The target is a bacterial gamma-glutamylcyclotransferase AIG2-like domain-containing protein.

Target sequence: MKPLFVYGTLCPGRSNAHILEAIGGEWRPGYVTGTFYARGWGAAADFPGIVLDAHGPRVNGYLFLSDRLAAHWPMLDDFEEGYDRVPVEVTTDDGQQISAWIYQLQPRG

Starting antibody Fv, numbered sequentially along each chain: VH: QVQLVESGGGVVQPGRSLRLSCAASGFTFSSTNMHWVRQAPGKGLEWVALIRYHINLKYYSDSVKGRFTISRDNSKNTLYLQLKSLRPDDTAVYYCVGSPSSTSSFIFKHWGQGTLVTVSS VL: DIQMTQSPSSLSASIGDRVTITCRASRHSRRKANWYQHKPGRAPKLLIYEASKLQAGVPSRFSGSGSGTDFTFTISSLQPEDFATYYCQQGNFSYAAFGGGTKVDIK

This is the structural model for those sequences.
């Protein structure tokens, strides 16, 4: 079971938090590295996004941990139009490295 | 053979309520995103509401938000639309619609024949 | 939310004519448009999905193309059973929108 790292509107208290709340799970704060964009492009133009970069700035967010994620990846992929789901190493507040999924912006056209 | 059969339409006065039902068969209802689509007399097709089969997320067009409620009962293979505070411009044929693709909620593959709702004084 | 602008609103054509209908989305998207046929007293019918894919059982005279904001639907040789209203449609996770429709009448 691999968690999902979120950094945008899926985060707790944000406009799309209800999607992950309906799945149900646990949250842990953490960060990844990359370039954060307040607004993406193409299908993601109204939403924030990241382009991962191991040498980039820290981007804070949350790991979402749930045994139910496996049943919902097709729905989450449908929600995340304009992004690619890719693996990432997330650093937690206590310094642990956790392998997770993240939605990063698709390449510009 | 896929079938979607709507019922519950009729003539009602403005301000009243009505409940539409759609009986589904011939496909896996519990893994299908379901919609209502309507067509007012002399007008085009208008999307009304969506209930996603994962976790029952519900979405509505602005024209019905706050007045209409979509719901489903997977044990009965039945989709519902509760119409409250009806207005004359809600007069339309209401279609039950299924989108069985789990990765795309907007490909309208399955359609019922529709049920007529007339709102007039 | 996406608005779909469909053109023309109506046309007259003869059997055997090539018919072309266009649809423009209000916003660029990698999602593609779908096309439906609707005859009076009948349920709408999916013809083309994801801009260019032919639904099973639909005759090959129907075709579609496009991406981004601009989509085209074509009937290569109009048949008597093709006189109907045609709709383009697109959507996303939480929303769907239809074009205004194109009524195809006999000339």
């Amino acid at each position: 079971m691999k968690p999902l790292f979120v950094y945008g509107t899926l985060c707790p208290g944000r406009s799309n938090a209800h999607i992950l709340e309906a799945i149900g799970g646990e949250w842990r704060p953490g960060y990844v590295t990359g370039t954060f964009y307040a607004r993406g492009w193409g299908a993601a133009a109204d939403f924030p996004g990241i382009v991962l970069d191991a040498h980039g700035p820290r981007v804070n967010g949350y790991l979402f941990l749930s045994d139910r994620l496996a049943a919902h990846w097709p729905m989450l992929d449908d929600f995340e139009e304009g992004y690619d789901r890719v693996p990432v190493e997330v650093t937690t507040d206590d310094g642990q490295q956790i392998s997770a999924w993240i939605y990063q912006l698709q390449p510009r056209g | 053979q896929v079938q979607l059969v709507e019922s519950g339409g009729g003539v009602v006065q403005p301000g009243r309520s009505l409940r539409l039902s759609c009986a589904a068969s011939g496909f896996t209802f519990s893994s299908t995103n379901m919609h209502w689509v309507r067509q007012a007399p002399g007008k085009g097709l208008e999307w009304v509401a969506l209930i996603r089969y994962h976790i029952n997320l519900k979405y509505y067009s602005d024209s019905v938000k706050g007045r209409f409620t979509i719901s489903r009962d997977n044990s009965k293979n039945t989709l519902y639309l509760q119409l409250k505070s009806l207005r004359p411009d809600d007069t339309a044929v209401y279609y039950c619609v299924g989108s069985p693709s789990s990765t795309s909620s907007f490909i309208f593959k399955h359609w019922g024949q529709g049920t007529l709702v007339t709102v007039s004084s | 939310d996406i608005q779909m602008t469909q053109s023309p609103s109506s046309l007259s054509a003869s059997i055997g004519d090539r018919v072309t209908i266009t649809c423009r989305a209000s916003r660029h998207s990698r999602r593609k448009a779908n096309w439906y046929q609707h005859k009076p007293g009948r349920a709408p019918k999916l013809l083309i999905y994801e801009a260019s894919k032919l639904q099973a059982g639909v005759p090959s005279r129907f075709s579609g193309s496009g991406s981004g904001t601009d989509f085209t639907f074509t009937i290569s040789s109009l048949q008597p059973e093709d006189f109907a209203t045609y709709y383009c449609q697109q959507g996303n996770f939480s929303y769907a929108a239809f074009g205004g429709g194109t009524k195809v009448d006999i000339k």

All structures and changes in binding described here are predictions, not measurements.

## Design 1: heavy-chain F106R

Heavy-chain F106R, compared with the starting baseline, is predicted to leave affinity about the same. F106, in CDR-H3, has no stable contact with the target, whereas arginine forms a salt bridge with target D78. The charges are complementary, but the new pair brings no clear gain, and the baseline stands.

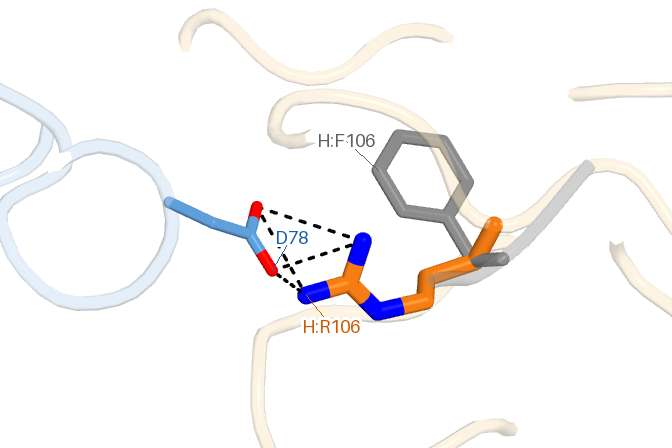
Heavy-chain F106R beside target D78, with the old side chain gray, the new one orange and target residues blue. The close-ups each come from a single predicted structure, whose polar contacts are dashed; the text follows the consensus of the predictions, so the two can differ.

## Design 2: heavy-chain Y59V

In comparison to the baseline, the binder carrying heavy-chain Y59V shows a large loss of predicted affinity. Y59, in CDR-H2, hydrogen-bonds to target H18. Valine is shorter and has no hydroxyl, which may explain why the variant cannot be placed reliably on the target. Tyrosine stays.

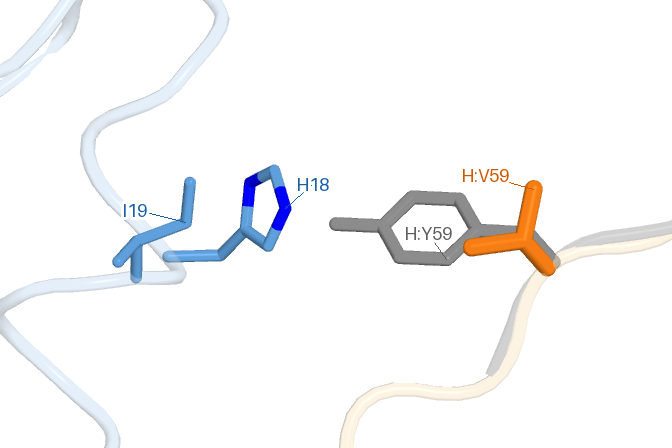
Heavy-chain Y59V, laid onto the earlier design's pose, with target H18 and I19.

## Design 3: heavy-chain Y59F/light-chain F93Q

The modelled grip of the heavy-chain Y59F/light-chain F93Q variant loosens sharply. Y59F removes the hydroxyl that can bond to target H18. F93Q puts a polar amide in CDR-L3 where a ring lay against target I19, M75, D78 and F79. No dependable pose emerges, and either mutation could be responsible. Neither is kept.

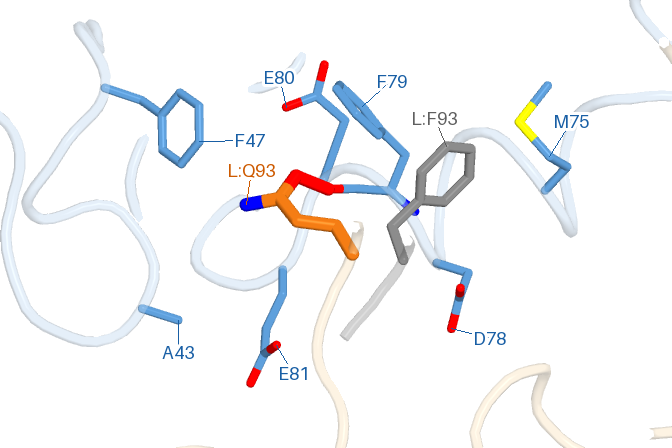
Light-chain F93Q with nearby target residues, including M75, D78 and F79.

## Design 4: heavy-chain H54E/F106R

The expectation is that heavy-chain H54E/F106R greatly strengthens binding. In CDR-H2, H54 hydrogen-bonds to the backbone of target A71 and rests against target H72; glutamate lies against target M75 instead. R106 again pairs with target D78, and heavy-chain Y59 gains packing with target H18.

Because F106R alone changed little, the gain probably comes from H54E or from the combination. Both mutations enter the baseline.

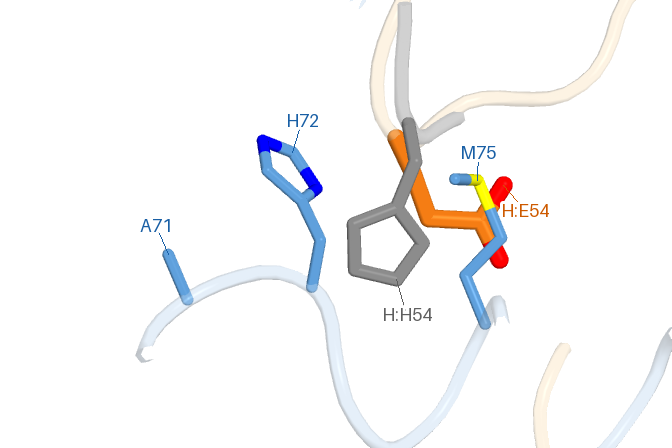
Heavy-chain H54E with target A71, H72 and M75.

## Design 5: heavy-chain I55L

Heavy-chain I55L is predicted to enhance affinity over the baseline. Isoleucine at this CDR-H2 position contacts target A22, H72 and M75, and leucine adds target I23. Leucine is equally large but branches farther from the backbone, which may fit this largely nonpolar helical surface better. The mutation is carried forward.

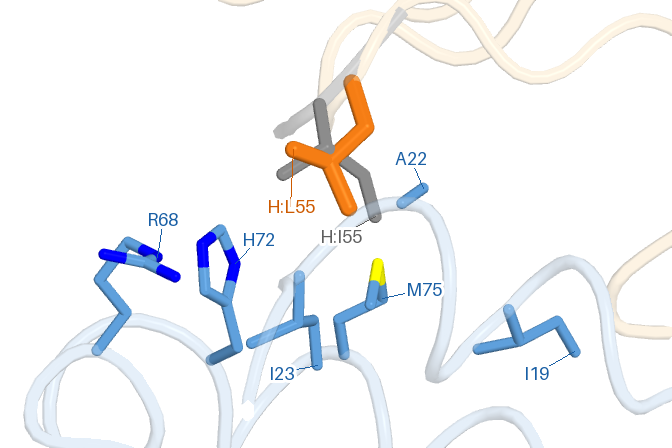
Heavy-chain I55L with nearby target residues, including A22, I23, H72 and M75.

## Design 6: light-chain F93Y

Against the baseline, the binder carrying light-chain F93Y shows a steep drop in computed affinity. Both rings pack against target I19, M75, D78 and F79, so the contacts do not explain the loss. The added hydroxyl may be costly to accommodate among mostly nonpolar neighbours. The baseline keeps F93.

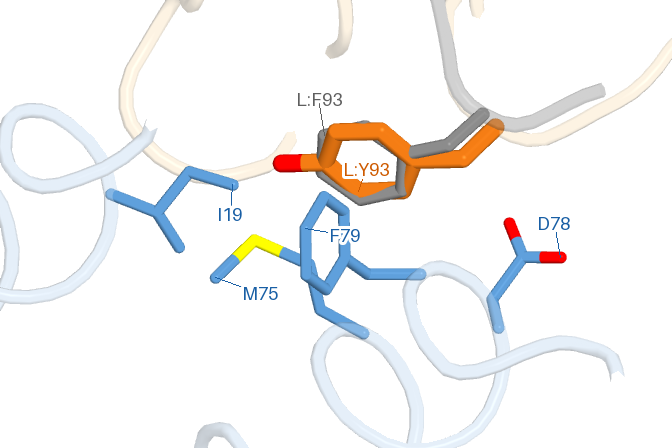
Light-chain F93Y with target I19, M75, D78 and F79.

## Design 7: heavy-chain S102A/light-chain F93Q

The predicted hold of the heavy-chain S102A/light-chain F93Q variant slackens greatly. S102, in CDR-H3, has no lasting target contact to lose, while F93Q again removes the ring from the patch around target M75 and F79. The resulting pose is uncertain. Suspicion falls on F93Q, although it is not tested alone, and both mutations are dropped.

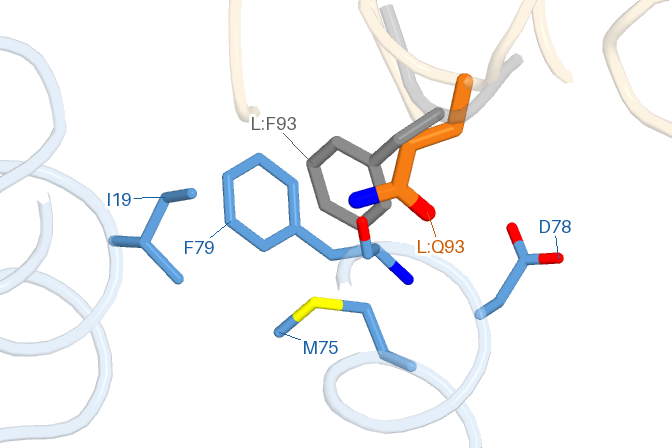
Light-chain F93Q with target I19, M75, D78 and F79.

## Design 8: heavy-chain S102K/light-chain F93K

Heavy-chain S102K/light-chain F93K is expected to weaken binding severely. K102, like the serine, makes no steady contact. K93 keeps target F79 but leaves I19, M75 and D78 for F47 and a salt bridge with E80.

The binder shifts: heavy-chain R52 and L57 meet target M75 as heavy-chain L55 leaves it, and heavy-chain Y59 trades its bond to target H18 for packing on target F79. The new salt bridge apparently cannot replace the original fit, and the baseline stands.

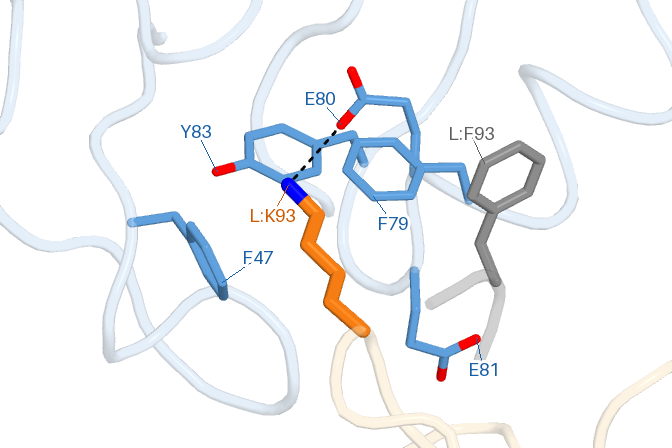
Light-chain F93K, with the old binder laid onto the new pose, near target F47, F79 and E80.

## Design 9: heavy-chain R52F/T103K

Heavy-chain R52F/T103K, compared with the baseline, is predicted to reduce affinity. R52, in CDR-H2, forms a salt bridge with target D78, whereas phenylalanine only grazes target M75. In CDR-H3, T103 has no stable contact, and lysine just brushes target D78. Heavy-chain E54 gains packing and a hydrogen bond with target H72, but these seem not to offset the missing charge pair. Neither mutation is retained.

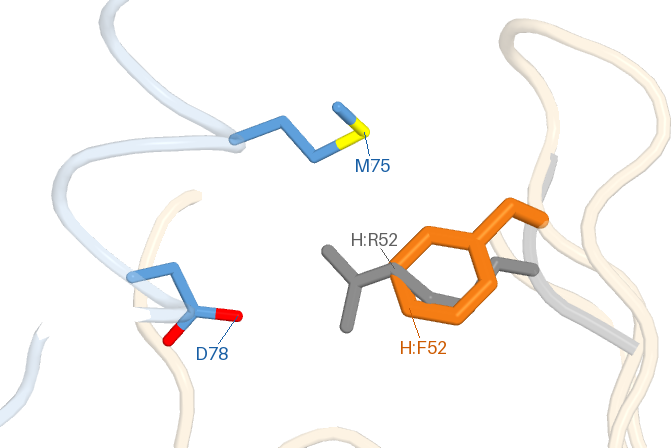
Heavy-chain R52F with target M75 and D78.

## Design 10: light-chain R31G/N92V

Relative to the baseline, the binder carrying light-chain R31G/N92V shows a gain in predicted affinity. R31, in CDR-L1, forms salt bridges with target D78 and E81 and bonds to the D78 backbone; glycine scarcely reaches E81. At CDR-L3 position 92, asparagine and valine both only skim target E81.

Elsewhere, heavy-chain R106 gains a salt bridge with target E81, light-chain R30 bonds to the backbone of target D77, and light-chain H28 settles against target A43. Removing one arginine may let others serve the acidic patch better, though the mutations cannot be credited separately. Both join the baseline.

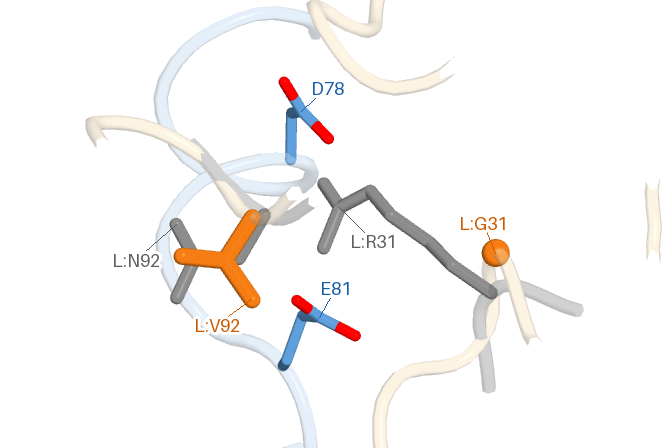
Light-chain R31G/N92V with target D78 and E81.

## Design 11: heavy-chain R106N/light-chain F93T

The computed grip of the heavy-chain R106N/light-chain F93T variant loosens drastically. Neutral asparagine cannot reproduce the salt bridges from R106 to target D78 and E81, and threonine is too small to cover the surface under F93. No trustworthy pose is found, and the two effects cannot be separated. The baseline is unchanged.

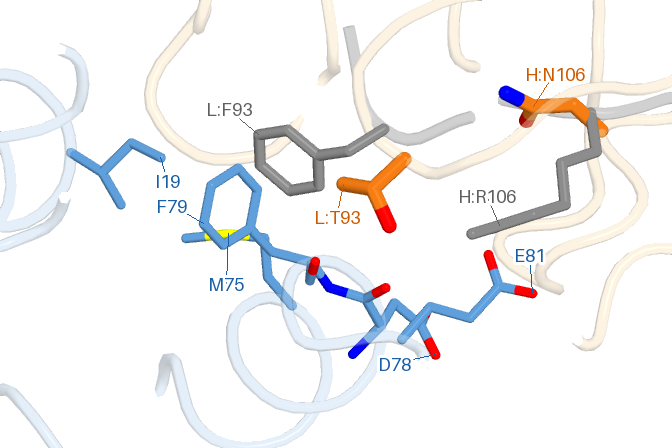
Light-chain F93T and heavy-chain R106N with target I19, M75, D78, F79 and E81.

## Design 12: heavy-chain P100M/light-chain S29T

The prediction is that heavy-chain P100M/light-chain S29T weakens binding. Neither proline nor methionine at CDR-H3 position 100 holds a target contact. In CDR-L1, S29 hydrogen-bonds to target E81, while threonine makes only glancing contact. Its extra methyl may misalign the hydroxyl, although losing proline could also alter CDR-H3. Both mutations are set aside.

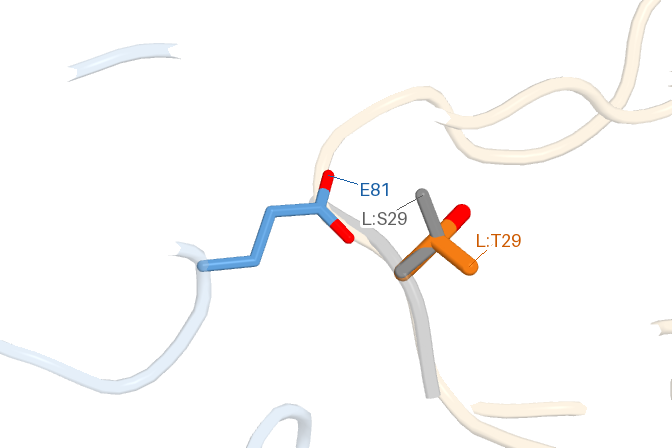
Light-chain S29T with target E81.

## Design 13: heavy-chain E54H/light-chain S29T

Heavy-chain E54H/light-chain S29T is predicted to reduce affinity far below the baseline. The restored histidine keeps contact with target M75 and adds packing and a hydrogen bond with target H72. However, heavy-chain L55 loses target I23 and M75, light-chain H28 loses target A43, and T29 again lacks the bond to target E81.

The loss exceeds that of Design 12, which shares S29T, suggesting that glutamate suits position 54 better, perhaps by letting L55 seat properly. The baseline stands.

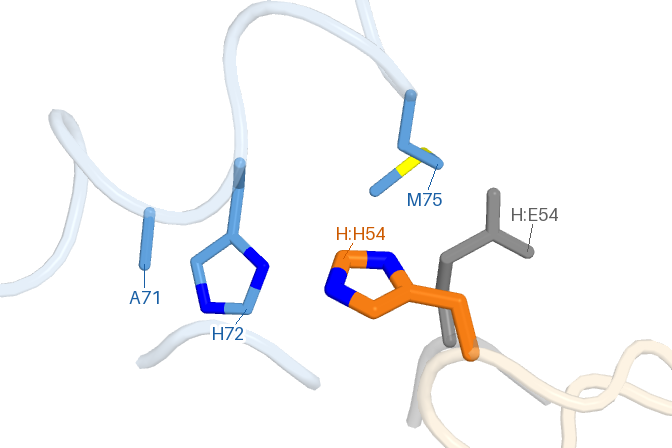
Heavy-chain E54H with target A71, H72 and M75.

## Design 14: light-chain F93L

In comparison to the baseline, the binder carrying light-chain F93L shows a large fall in modelled affinity. Leucine is nonpolar but lacks the broad, flat face that F93 presents to target I19, M75, D78 and F79, and the variant has no convincing pose. Hydrophobicity alone appears insufficient, so F93 stays.

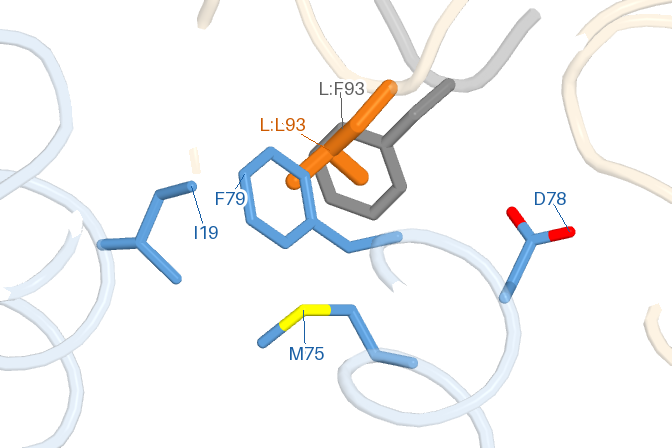
Light-chain F93L with target I19, M75, D78 and F79.

## Design 15: light-chain F93Y

With light-chain F93Y, now on the updated baseline, the predicted grip loosens greatly. Tyrosine keeps target M75, D78 and F79 but loses I19, and light-chain R30 loses its salt bridge with target E81. Together with Design 6, this suggests that the site tolerates even an added hydroxyl poorly. The mutation is not kept.

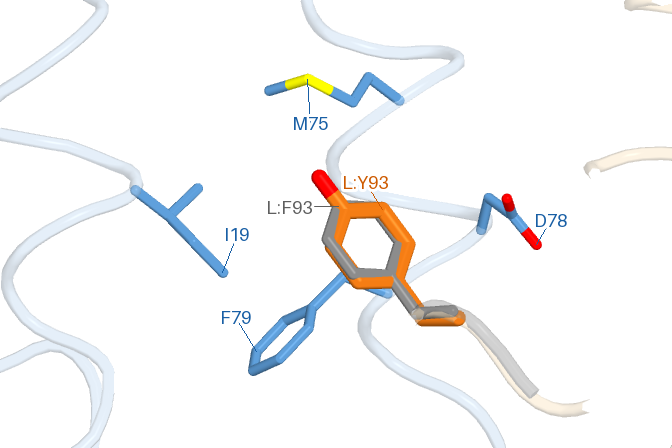
Light-chain F93Y with target I19, M75, D78 and F79.

## Design 16: heavy-chain R106Y/light-chain S29E

Heavy-chain R106Y/light-chain S29E is expected to weaken binding greatly. Y106 makes no stable contact, forfeiting the salt bridges with target D78 and E81. E29 loses the hydrogen bond to target E81 and only brushes it, along with target G42 and A43.

Heavy-chain S104 gains a backbone hydrogen bond to target D78, but light-chain H28 loses target A43, and light-chain R30 loses contacts with target D77 and D78. Both mutations make the binder less positive beside an acidic surface, a plausible cause of the loss. Neither is adopted.

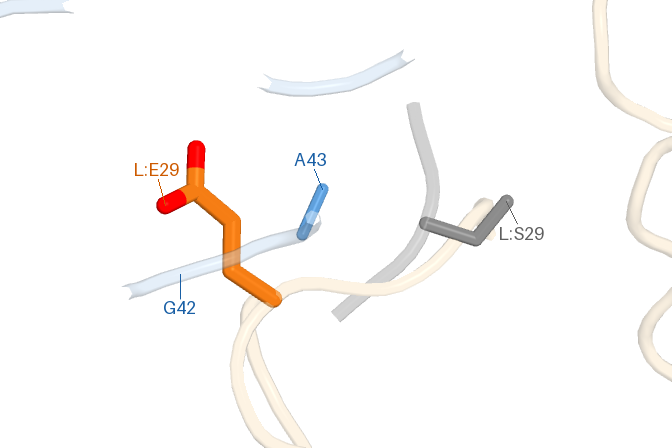
Light-chain S29E, with the old binder laid onto the new pose, near target G42 and A43.

## The final design

The best binder is Design 10, carrying heavy-chain H54E/I55L/F106R and light-chain R31G/N92V. It is predicted to bind far better than the starting antibody, with a confidently modelled interface.

Final sequence: VH: QVQLVESGGGVVQPGRSLRLSCAASGFTFSSTNMHWVRQAPGKGLEWVALIRYELNLKYYSDSVKGRFTISRDNSKNTLYLQLKSLRPDDTAVYYCVGSPSSTSSRIFKHWGQGTLVTVSS VL: DIQMTQSPSSLSASIGDRVTITCRASRHSRGKANWYQHKPGRAPKLLIYEASKLQAGVPSRFSGSGSGTDFTFTISSLQPEDFATYYCQQGVFSYAAFGGGTKVDIK

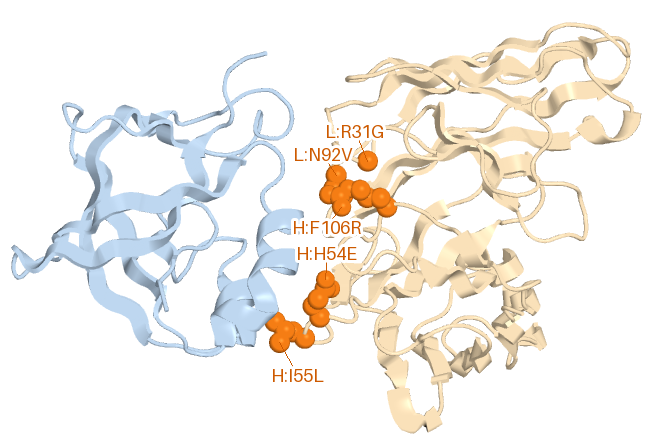
The final complex, with the target pale blue, the binder pale orange and side chains that differ from the start as orange spheres.

## What the target wants

On the target's helical surface, the predictions favor phenylalanine at light-chain 93, covering target I19, M75, D78 and F79. Tyrosine and leucine each fare much worse, as does every combination placing a polar or charged residue there. They also favor leucine at heavy-chain 55 against target A22, I23, H72 and M75, probably glutamate at heavy-chain 54, and tyrosine over valine at heavy-chain 59, bonding to target H18.

Around target D78 and E81, the predictions favor arginines at heavy-chain 52 and 106 and light-chain 30, with serine at light-chain 29 bonding to E81. The evidence here comes mostly from paired mutations and modelled contacts, but it argues against removing these charges or putting threonine or glutamate at light-chain 29. Placement seems to matter more than the number of arginines, since light-chain G31 with V92 is preferred to R31 with N92.